User: The target is a DUF2218 domain-containing protein from Alphaproteobacteria: MTDMANRQQSHAAIATSNASRYLQQLCKHFAHKVEASFDERVGIVRFSIGDCRLLAEDAVLRLALDAPDAEKLVQLRDVVESHLVRFAFRETLSINWLPGGGGAGTLRSP

The starting binder is a nanobody: QVQLVESGGGLVQAGGSLRLSCAASGFTISRYTMGWYRQAPGKQRELVAAILRSGSTYYADFVKGRFTISRGNAKNTVYLQMNSLSVEDTAVYYCATLRYDDETGGPYGYWGQGTQVTVSS

Co-folded model of the target and the binder:
Amino acid sequence: MTDMANRQQSHAAIATSNASRYLQQLCKHFAHKVEASFDERVGIVRFSIGDCRLLAEDAVLRLALDAPDAEKLVQLRDVVESHLVRFAFRETLSINWLPGGGGAGTLRSP
Amino acid sequence: QVQLVESGGGLVQAGGSLRLSCAASGFTISRYTMGWYRQAPGKQRELVAAILRSGSTYYADFVKGRFTISRGNAKNTVYLQMNSLSVEDTAVYYCATLRYDDETGGPYGYWGQGTQVTVSS
């Protein structure tokens, strides 16, 4: 059995018609604190605890997190989730985190 | 003053169950992401489970399906229900806040003193 990865990854697909708005709000919020790069469809925020990549589709906001370890991944989920929930004050977001990079298609070894 | 006090550890046979409790004082537990860690002799401390402020949960791959983290807001307490225990779960279990500081990126928070869990075969 080969263990090829030390990094921890998580992703979510959030149903919302405001994907681009939330992407831009998140990236703008952190841009003066950490490295962030974004437009209306794609974003990345580089926290010291890991990276958050965002993709805004018409009805889905996709999130992909990458962190050095599980503790930092949990902290990163918390930071991203709490800000998105606050930005989405007019709706209830359903955020279900799954392991892996999202859209990468990597299968876990049994 | 902030305190986290773990309880519920002890000796249990393999296949058995334990419920750990983490009573918090000096702060409101639901305002923080809370976690359970464990450390076995000769090993690094590792995150077992966490419950985020939103109520969403995290479980390490090694405990998938056997443990459940929850919180009781009325008692300001976080719980870890541990089922189907094996000798490999033997460790000191710690309750902690998982706090992130944007500027330093390091973990920062309060830790309990730990409760011993020993699983005998």
């Amino acid at each position: 059995m080969t263990d090829m990865a030390n990094r921890q990854q998580s992703h979510a697909a959030i149903a919302t018609s405001n994907a681009s708005r939330y992407l831009q709000q998140l990236c703008k919020h952190f841009a003066h604190k950490v490295e962030a790069s974004f437009d209306e469809r794609v974003g990345i925020v580089r926290f010291s605890i890991g990276d958050c990549r965002l993709l805004a589709e018409d009805a889905v906001l996709r999130l992909a997190l990458d962190a050095p370890d599980a503790e930092k991944l949990v902290q990163l989920r918390d930071v991203v989730e709490s800000h998105l929930v606050r930005f989405a004050f007019r709706e209830t977001l359903s955020i279900n985190w799954l392991p892996g990079g999202g859209g990468a298609g990597t299968l876990r070894s049994p | 003053q902030v305190q986290l006090v773990e309880s519920g550890g002890g000796l249990v046979q393999a296949g058995g169950s334990l419920r750990l409790s983490c009573a918090a004082s000096g702060f409101t537990i639901s305002r923080y992401t809370m976690g359970w860690y464990r450390q076995a002799p000769g090993k690094q401390r590792e995150l077992v489970a966490a419950i985020l402020r939103s109520g969403s949960t995290y479980y390490a791959d090694f405990v998938k399906g056997r443990f459940t983290i929850s919180r009781g807001n009325a008692k300001n307490t976080v719980y870890l229900q541990m089922n189907s225990l094996s000798v490999e779960d033997t460790a000191v279990y710690y309750c902690a806040t998982l706090r992130y500081d944007d500027e330093t990126g390091g973990p920062y928070g309060y830790w309990g003193q730990g409760t011993q869990v020993t699983v005998s075969s």

Where do they meet?

Reply: Mainly along a helical stretch of the target, which offers nonpolar A70, V74 and V79, acidic E71, D78 and E81, and polar Q75 and S82. The binder covers it with its three CDR loops and some framework, while CDR3 also reaches target S48 and I49. Numbering is sequential along each chain, not an antibody scheme. All structures and binding effects here are computed, not measured.

User: The first trial changes binder Y to H at position 32 in CDR1 and G to Q at position 105 in CDR3. Y32 has no stable contact, and G105 grazes target S48. Is the variant expected to keep, gain or lose binding?

Reply: It is predicted to gain binding, and both mutations carry forward. H32 still has no steady partner and Q105 only brushes S48, so the contacts do not explain the gain.

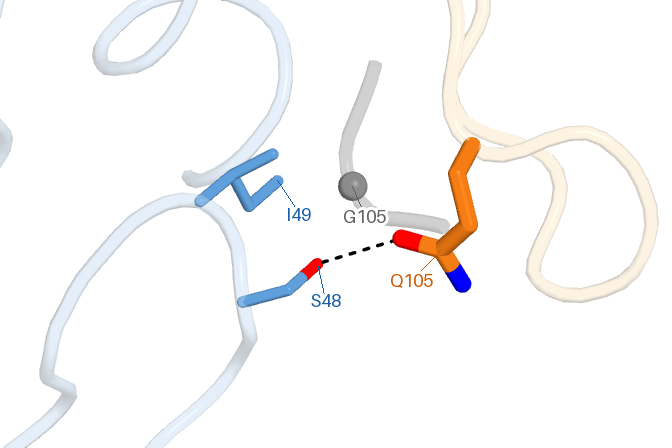
G to Q at position 105 near target S48 and I49, with the old side chain gray, the new one orange and target residues blue. The close-ups each come from a single predicted structure, whose polar contacts are dashed; the text goes by what most predictions agree on, which may be fewer bonds.

User: Next come R to Y at position 53 and Y to F at position 58 in CDR2, with Y to L at position 100 in CDR3. R53 forms a salt bridge with target D78 and a hydrogen bond to S82. Y58 rests on target A70 and V74, while Y100 hydrogen-bonds to S48 and lies against I49, Q75 and V79. Does this make a better binder?

Reply: No, a far worse one is predicted. No reliable bound arrangement emerges. Losing both a charge pair and a broad aromatic contact may be responsible, but no single mutation can be blamed.

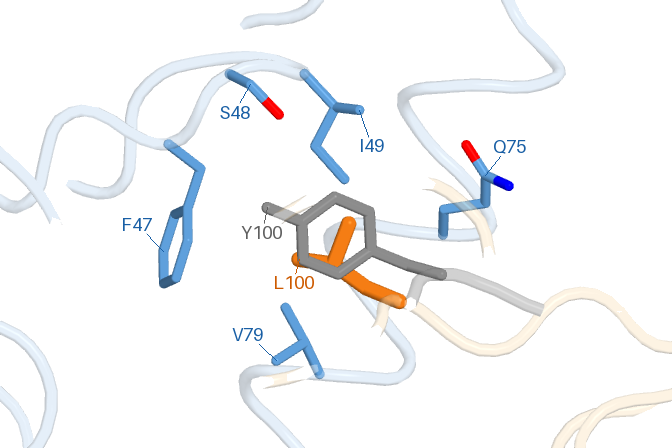
Y to L at position 100, with target S48, I49, Q75 and V79.

User: In CDR2, A50 touches target V74, and R53 holds D78 and S82. With A to L at position 50 and R to P at position 53, does the binder become less sticky?

Reply: Yes, far less sticky in the prediction, with no trustworthy placement on the target. Leucine may crowd V74, while proline removes the charge and could distort the loop.

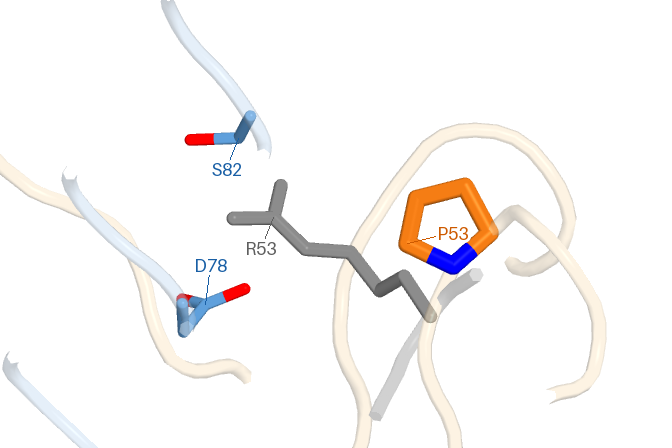
R to P at position 53, with target D78 and S82.

User: T33 in CDR1 hydrogen-bonds to target D78. Is T to V at position 33 a gain or a loss?

Reply: A predicted gain, and it joins the best design so far. Valine, with a methyl in place of the hydroxyl, sits against D78. Binder R53 adds packing and a backbone hydrogen bond to D78, and binder L52 reaches target V74. Closer seating of CDR2 seemingly outweighs the lost bond.

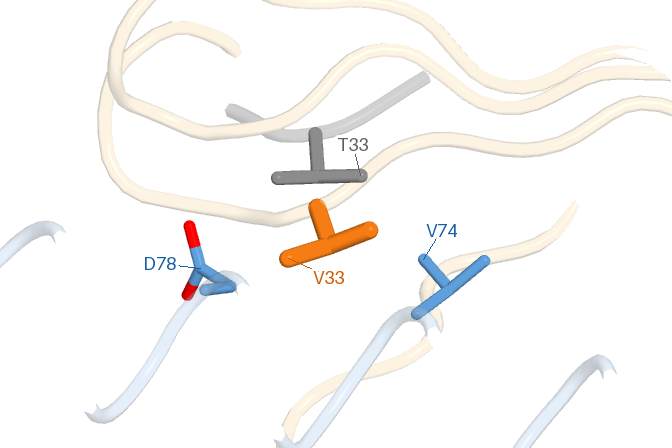
T to V at position 33, with target V74 and D78.

User: D102 in CDR3 touches target F30 and forms a salt bridge with K33. Does D to P at position 102 cost any binding?

Reply: No cost is predicted, but no real gain either, so it is not kept. Proline retains F30 without the salt bridge, and binder R53 loses its added D78 contacts. The K33 pairing appears dispensable at this position.

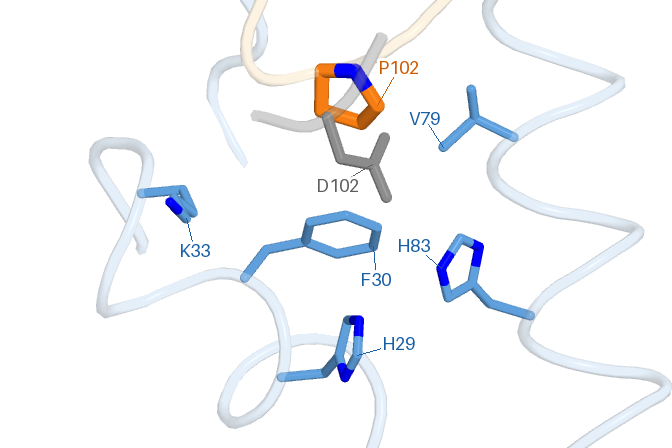
D to P at position 102, with target F30, K33 and V79.

User: Binder L52 lies against target V74, R77 and D78, R53 holds D78 and S82, and R99 in CDR3 grazes Q75. What happens to affinity with L to Y at position 52, R to Y at position 53 and R to T at position 99?

Reply: Predicted affinity falls sharply. Y52 keeps leucine's partners and hydrogen-bonds to the V74 backbone, but Y53 merely leans on S82, and T99 brushes D78. Binder L47, S56 and D102 lose contacts with target A70, E81 and F30, respectively. The missing salt bridge and two bulky neighboring rings may unseat the binder.

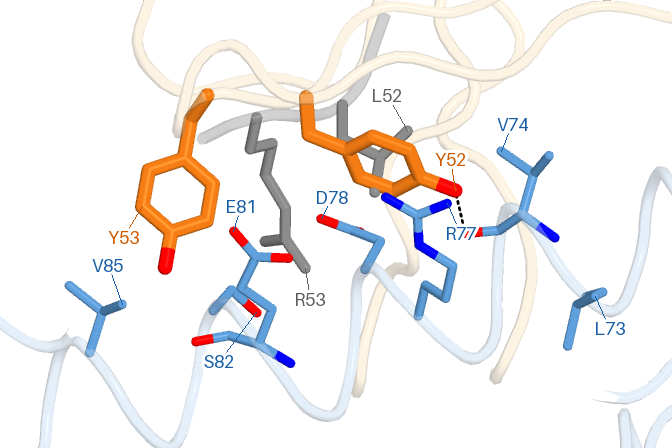
L to Y at position 52 and R to Y at position 53, with target V74, R77, D78 and S82.

User: With R99 only skimming target Q75, should R to K at position 99 keep, gain or lose binding?

Reply: It is expected to keep it, leaving the best design so far unchanged. K99 hydrogen-bonds to Q75 through its backbone, so the choice between these positive side chains probably matters little.

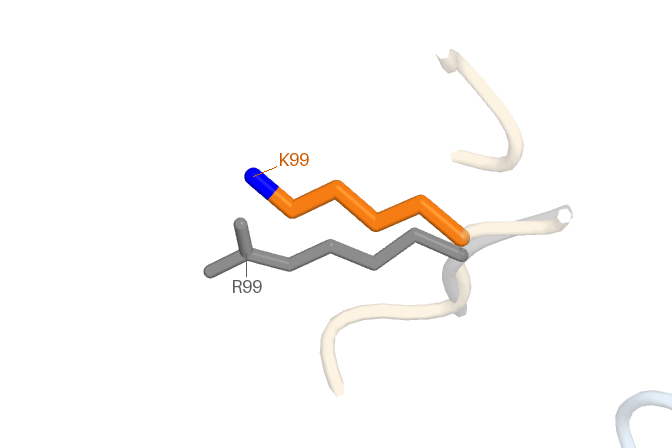
R to K at position 99, with no target residue close enough to draw.

User: Binder R53 engages target D78 and S82, and Y100 touches I49 and V79. Do R to K at position 53 and Y to W at position 100 make a better binder?

Reply: No, a worse one is predicted. W100 adds contacts with target F47, S48 and Q75, but K53 keeps only the salt bridge. Binder L52 also loses target V74, and S56 loses E81. Charge alone may not replace arginine's branched hydrogen-bonding tip, though tryptophan's bulk could contribute.

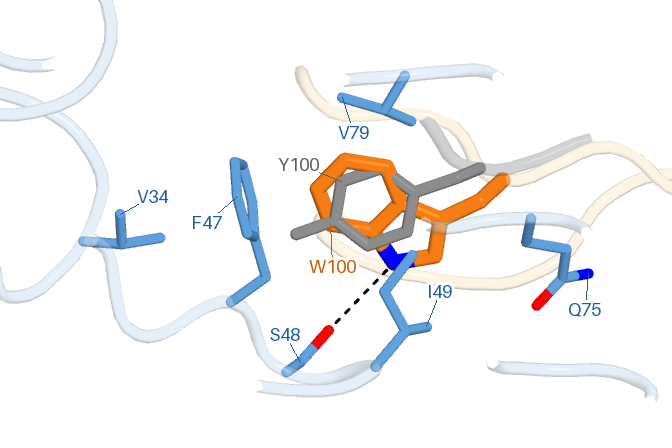
Y to W at position 100, with target F47, S48, I49, Q75 and V79.

User: Starting again from R53 on target D78 and S82, and R99 near Q75, do R to S at position 53 and R to H at position 99 make the binder less sticky?

Reply: Yes, less sticky, as modelled. S53 hydrogen-bonds to D78, and H99 hardly meets Q75. The likely cost is that short, neutral serine neither pairs charges nor reaches S82.

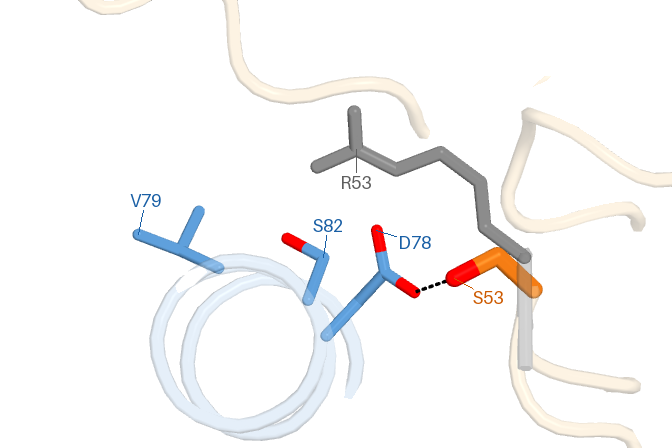
R to S at position 53, with target D78, V79 and S82.

User: L98 in CDR3 touches target E71, and its backbone bonds to Q75. Is L to Y at position 98 a gain or a loss?

Reply: The prediction is a wash, so leucine stays. Tyrosine instead lies against Q75, and binder D102 gains a hydrogen bond to target H29, plausibly an even trade.

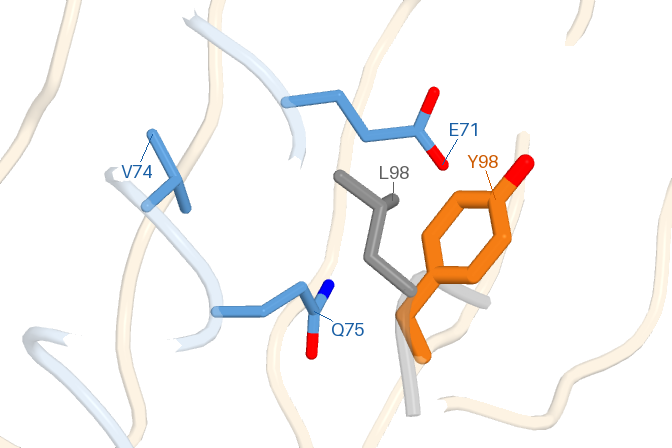
L to Y at position 98, with target E71, V74 and Q75.

User: Binder L52 covers target V74, R77 and D78. Does L to N at position 52 cost anything?

Reply: Yes, predicted binding weakens. Asparagine retains only D78. A polar amide probably suits V74 and the carbon stem of R77 less well than leucine does.

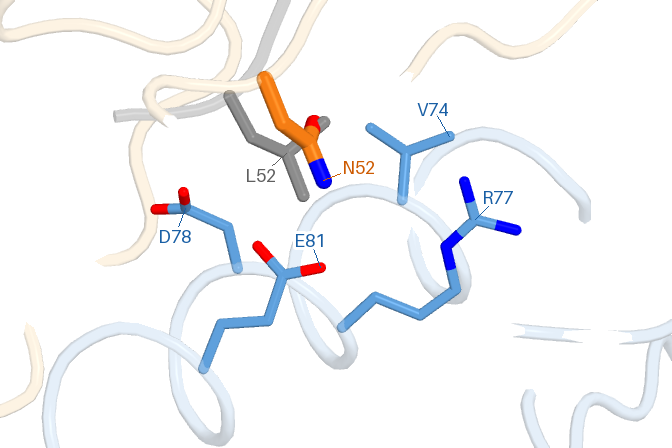
L to N at position 52, with target V74, R77 and D78.

User: S54 in CDR2 hydrogen-bonds to target E81. In CDR3, D102 meets target F30 and K33, and P107 grazes Q75. What happens to affinity with S to T at position 54, D to P at position 102 and P to T at position 107?

Reply: Computed affinity rises, and all three carry forward. T54 keeps the hydrogen bond and adds packing against E81, P102 nestles against F30 and V79, and T107 remains marginal. Binder L52 loses V74. The added packing may explain the gain, though proline at 102 was neutral alone, suggesting that the other mutations or the combination matter.

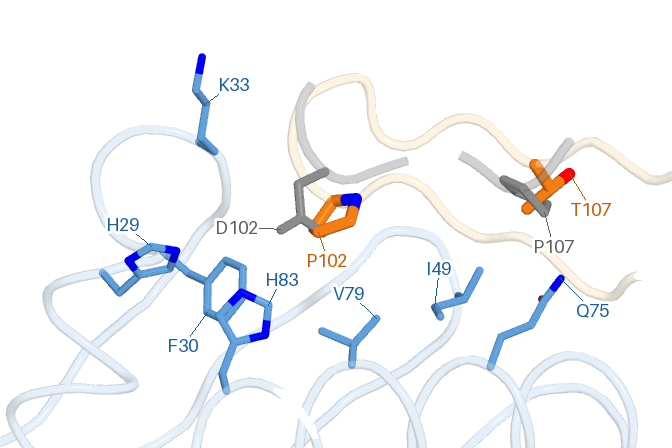
D to P at position 102 and P to T at position 107, with target F30, K33, Q75 and V79.

User: Binder R53 still holds target D78 and S82, and P102 touches F30 and V79. Should R to K at position 53 with P to S at position 102 keep, gain or lose binding?

Reply: It is expected to lose some binding. K53 keeps just the salt bridge, S102 keeps just F30, and binder Y100 loses a hydrogen bond to target S48. Thinner contact at either mutated position could be the cause.

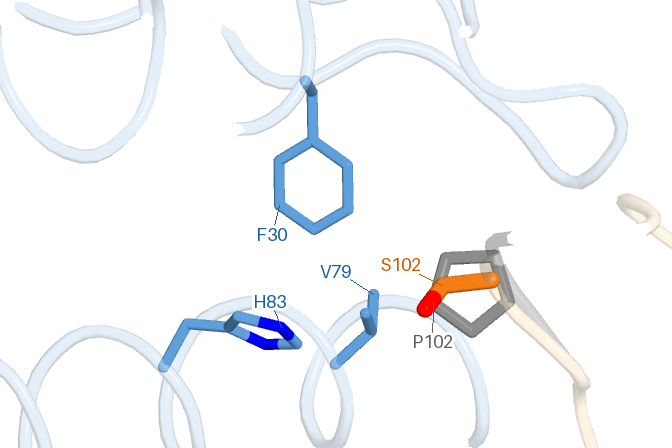
P to S at position 102, with target F30, V79 and H83.

User: Binder R53 and T54 together engage target D78, S82 and E81. Do R to H at position 53 and T to A at position 54 improve the binder?

Reply: No, it is predicted to be worse. H53 retains only the backbone bond to D78, and A54 scarcely reaches E81. Mostly neutral histidine and an alanine with no hydroxyl seem poor partners for this acidic patch.

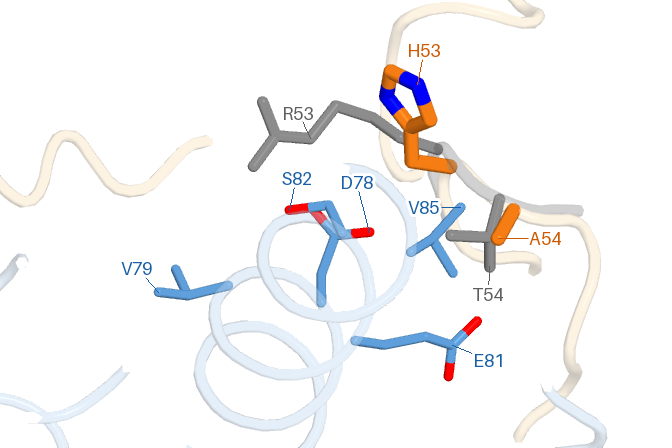
R to H at position 53 and T to A at position 54, with target D78, E81 and S82.

User: Binder Y58 rests on target V74. With Y to F at position 58, does the binder become less sticky?

Reply: Yes, the prediction is less sticky. F58 touches both A70 and V74, but binder R53 loses its backbone bond to D78. The hydroxyl may help position CDR2, although the ring's own contacts do not explain the loss.

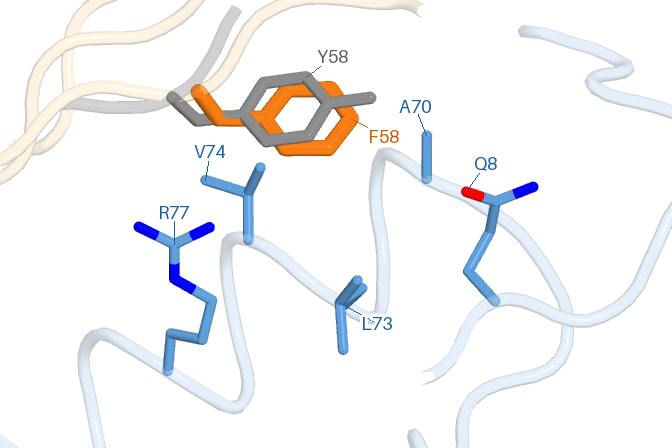
Y to F at position 58, with target Q8, A70, V74 and R77.

User: In CDR3, R99 brushes target Q75, and G109 has no lasting contact. Are R to N at position 99 and G to S at position 109 a gain or a loss?

Reply: A predicted gain, and both are kept. N99 bonds to Q75 through its backbone, S109 has no steady partner, and binder Y100 loses its bond to target S48. Lysine at 99 made the same backbone bond without benefit, so the contacts leave this gain unexplained.

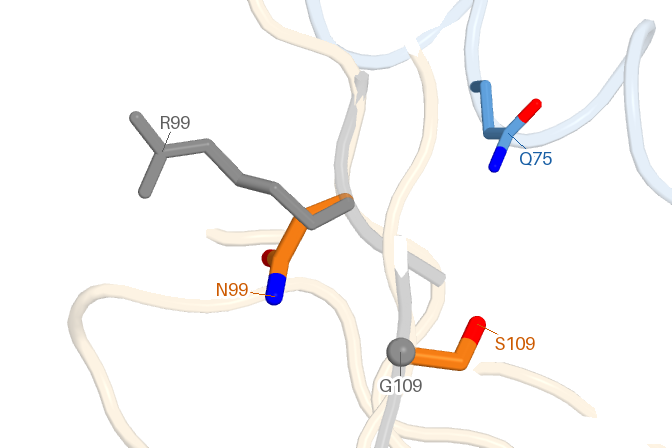
R to N at position 99 and G to S at position 109, with target Q75.

User: Which design is best overall?

Reply: The one from that trial, predicted to bind far better than the start: QVQLVESGGGLVQAGGSLRLSCAASGFTISRHVMGWYRQAPGKQRELVAAILRTGSTYYADFVKGRFTISRGNAKNTVYLQMNSLSVEDTAVYYCATLNYDPETQGTYSYWGQGTQVTVSS

It carries H32, V33, T54, N99, P102, Q105, T107 and S109, and its interface is modelled with confidence.

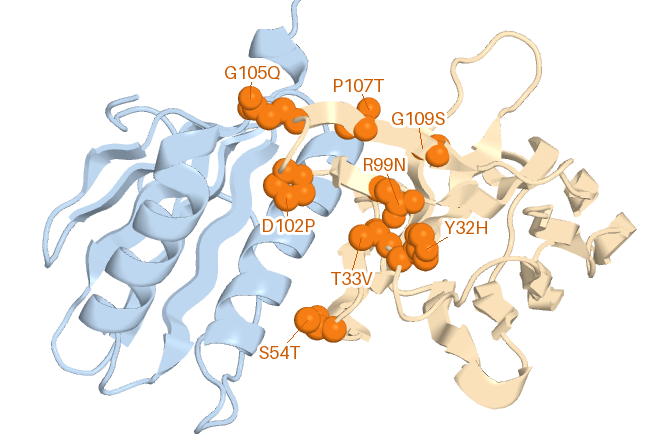
The final complex, with the target pale blue, the binder pale orange and side chains that differ from the start as orange spheres.

User: What does this target want from a binder?

Reply: The predictions favor arginine at binder position 53, spanning target D78 and S82, with valine at 33 against D78 and small hydroxyl-bearing residues at 54 and 56 for E81. Around target A70, V74 and R77, they favor nonpolar packing from binder L47, A50, L52 and Y58, while framework Y37 hydrogen-bonds to target E71.

In CDR3, the favored design sets L98 and the N99 backbone against the helix, aromatic Y100 on target F47, I49, Q75 and V79, and P102 on F30 and V79. Binder E103 pairs with target K33, and Q105 hydrogen-bonds to the K33 and S48 backbones.

The predictions argue against polar asparagine at 52 and against removing the hydroxyl at 58. They also disfavor every variant that replaces R53, even with lysine, though each of those carries other mutations too.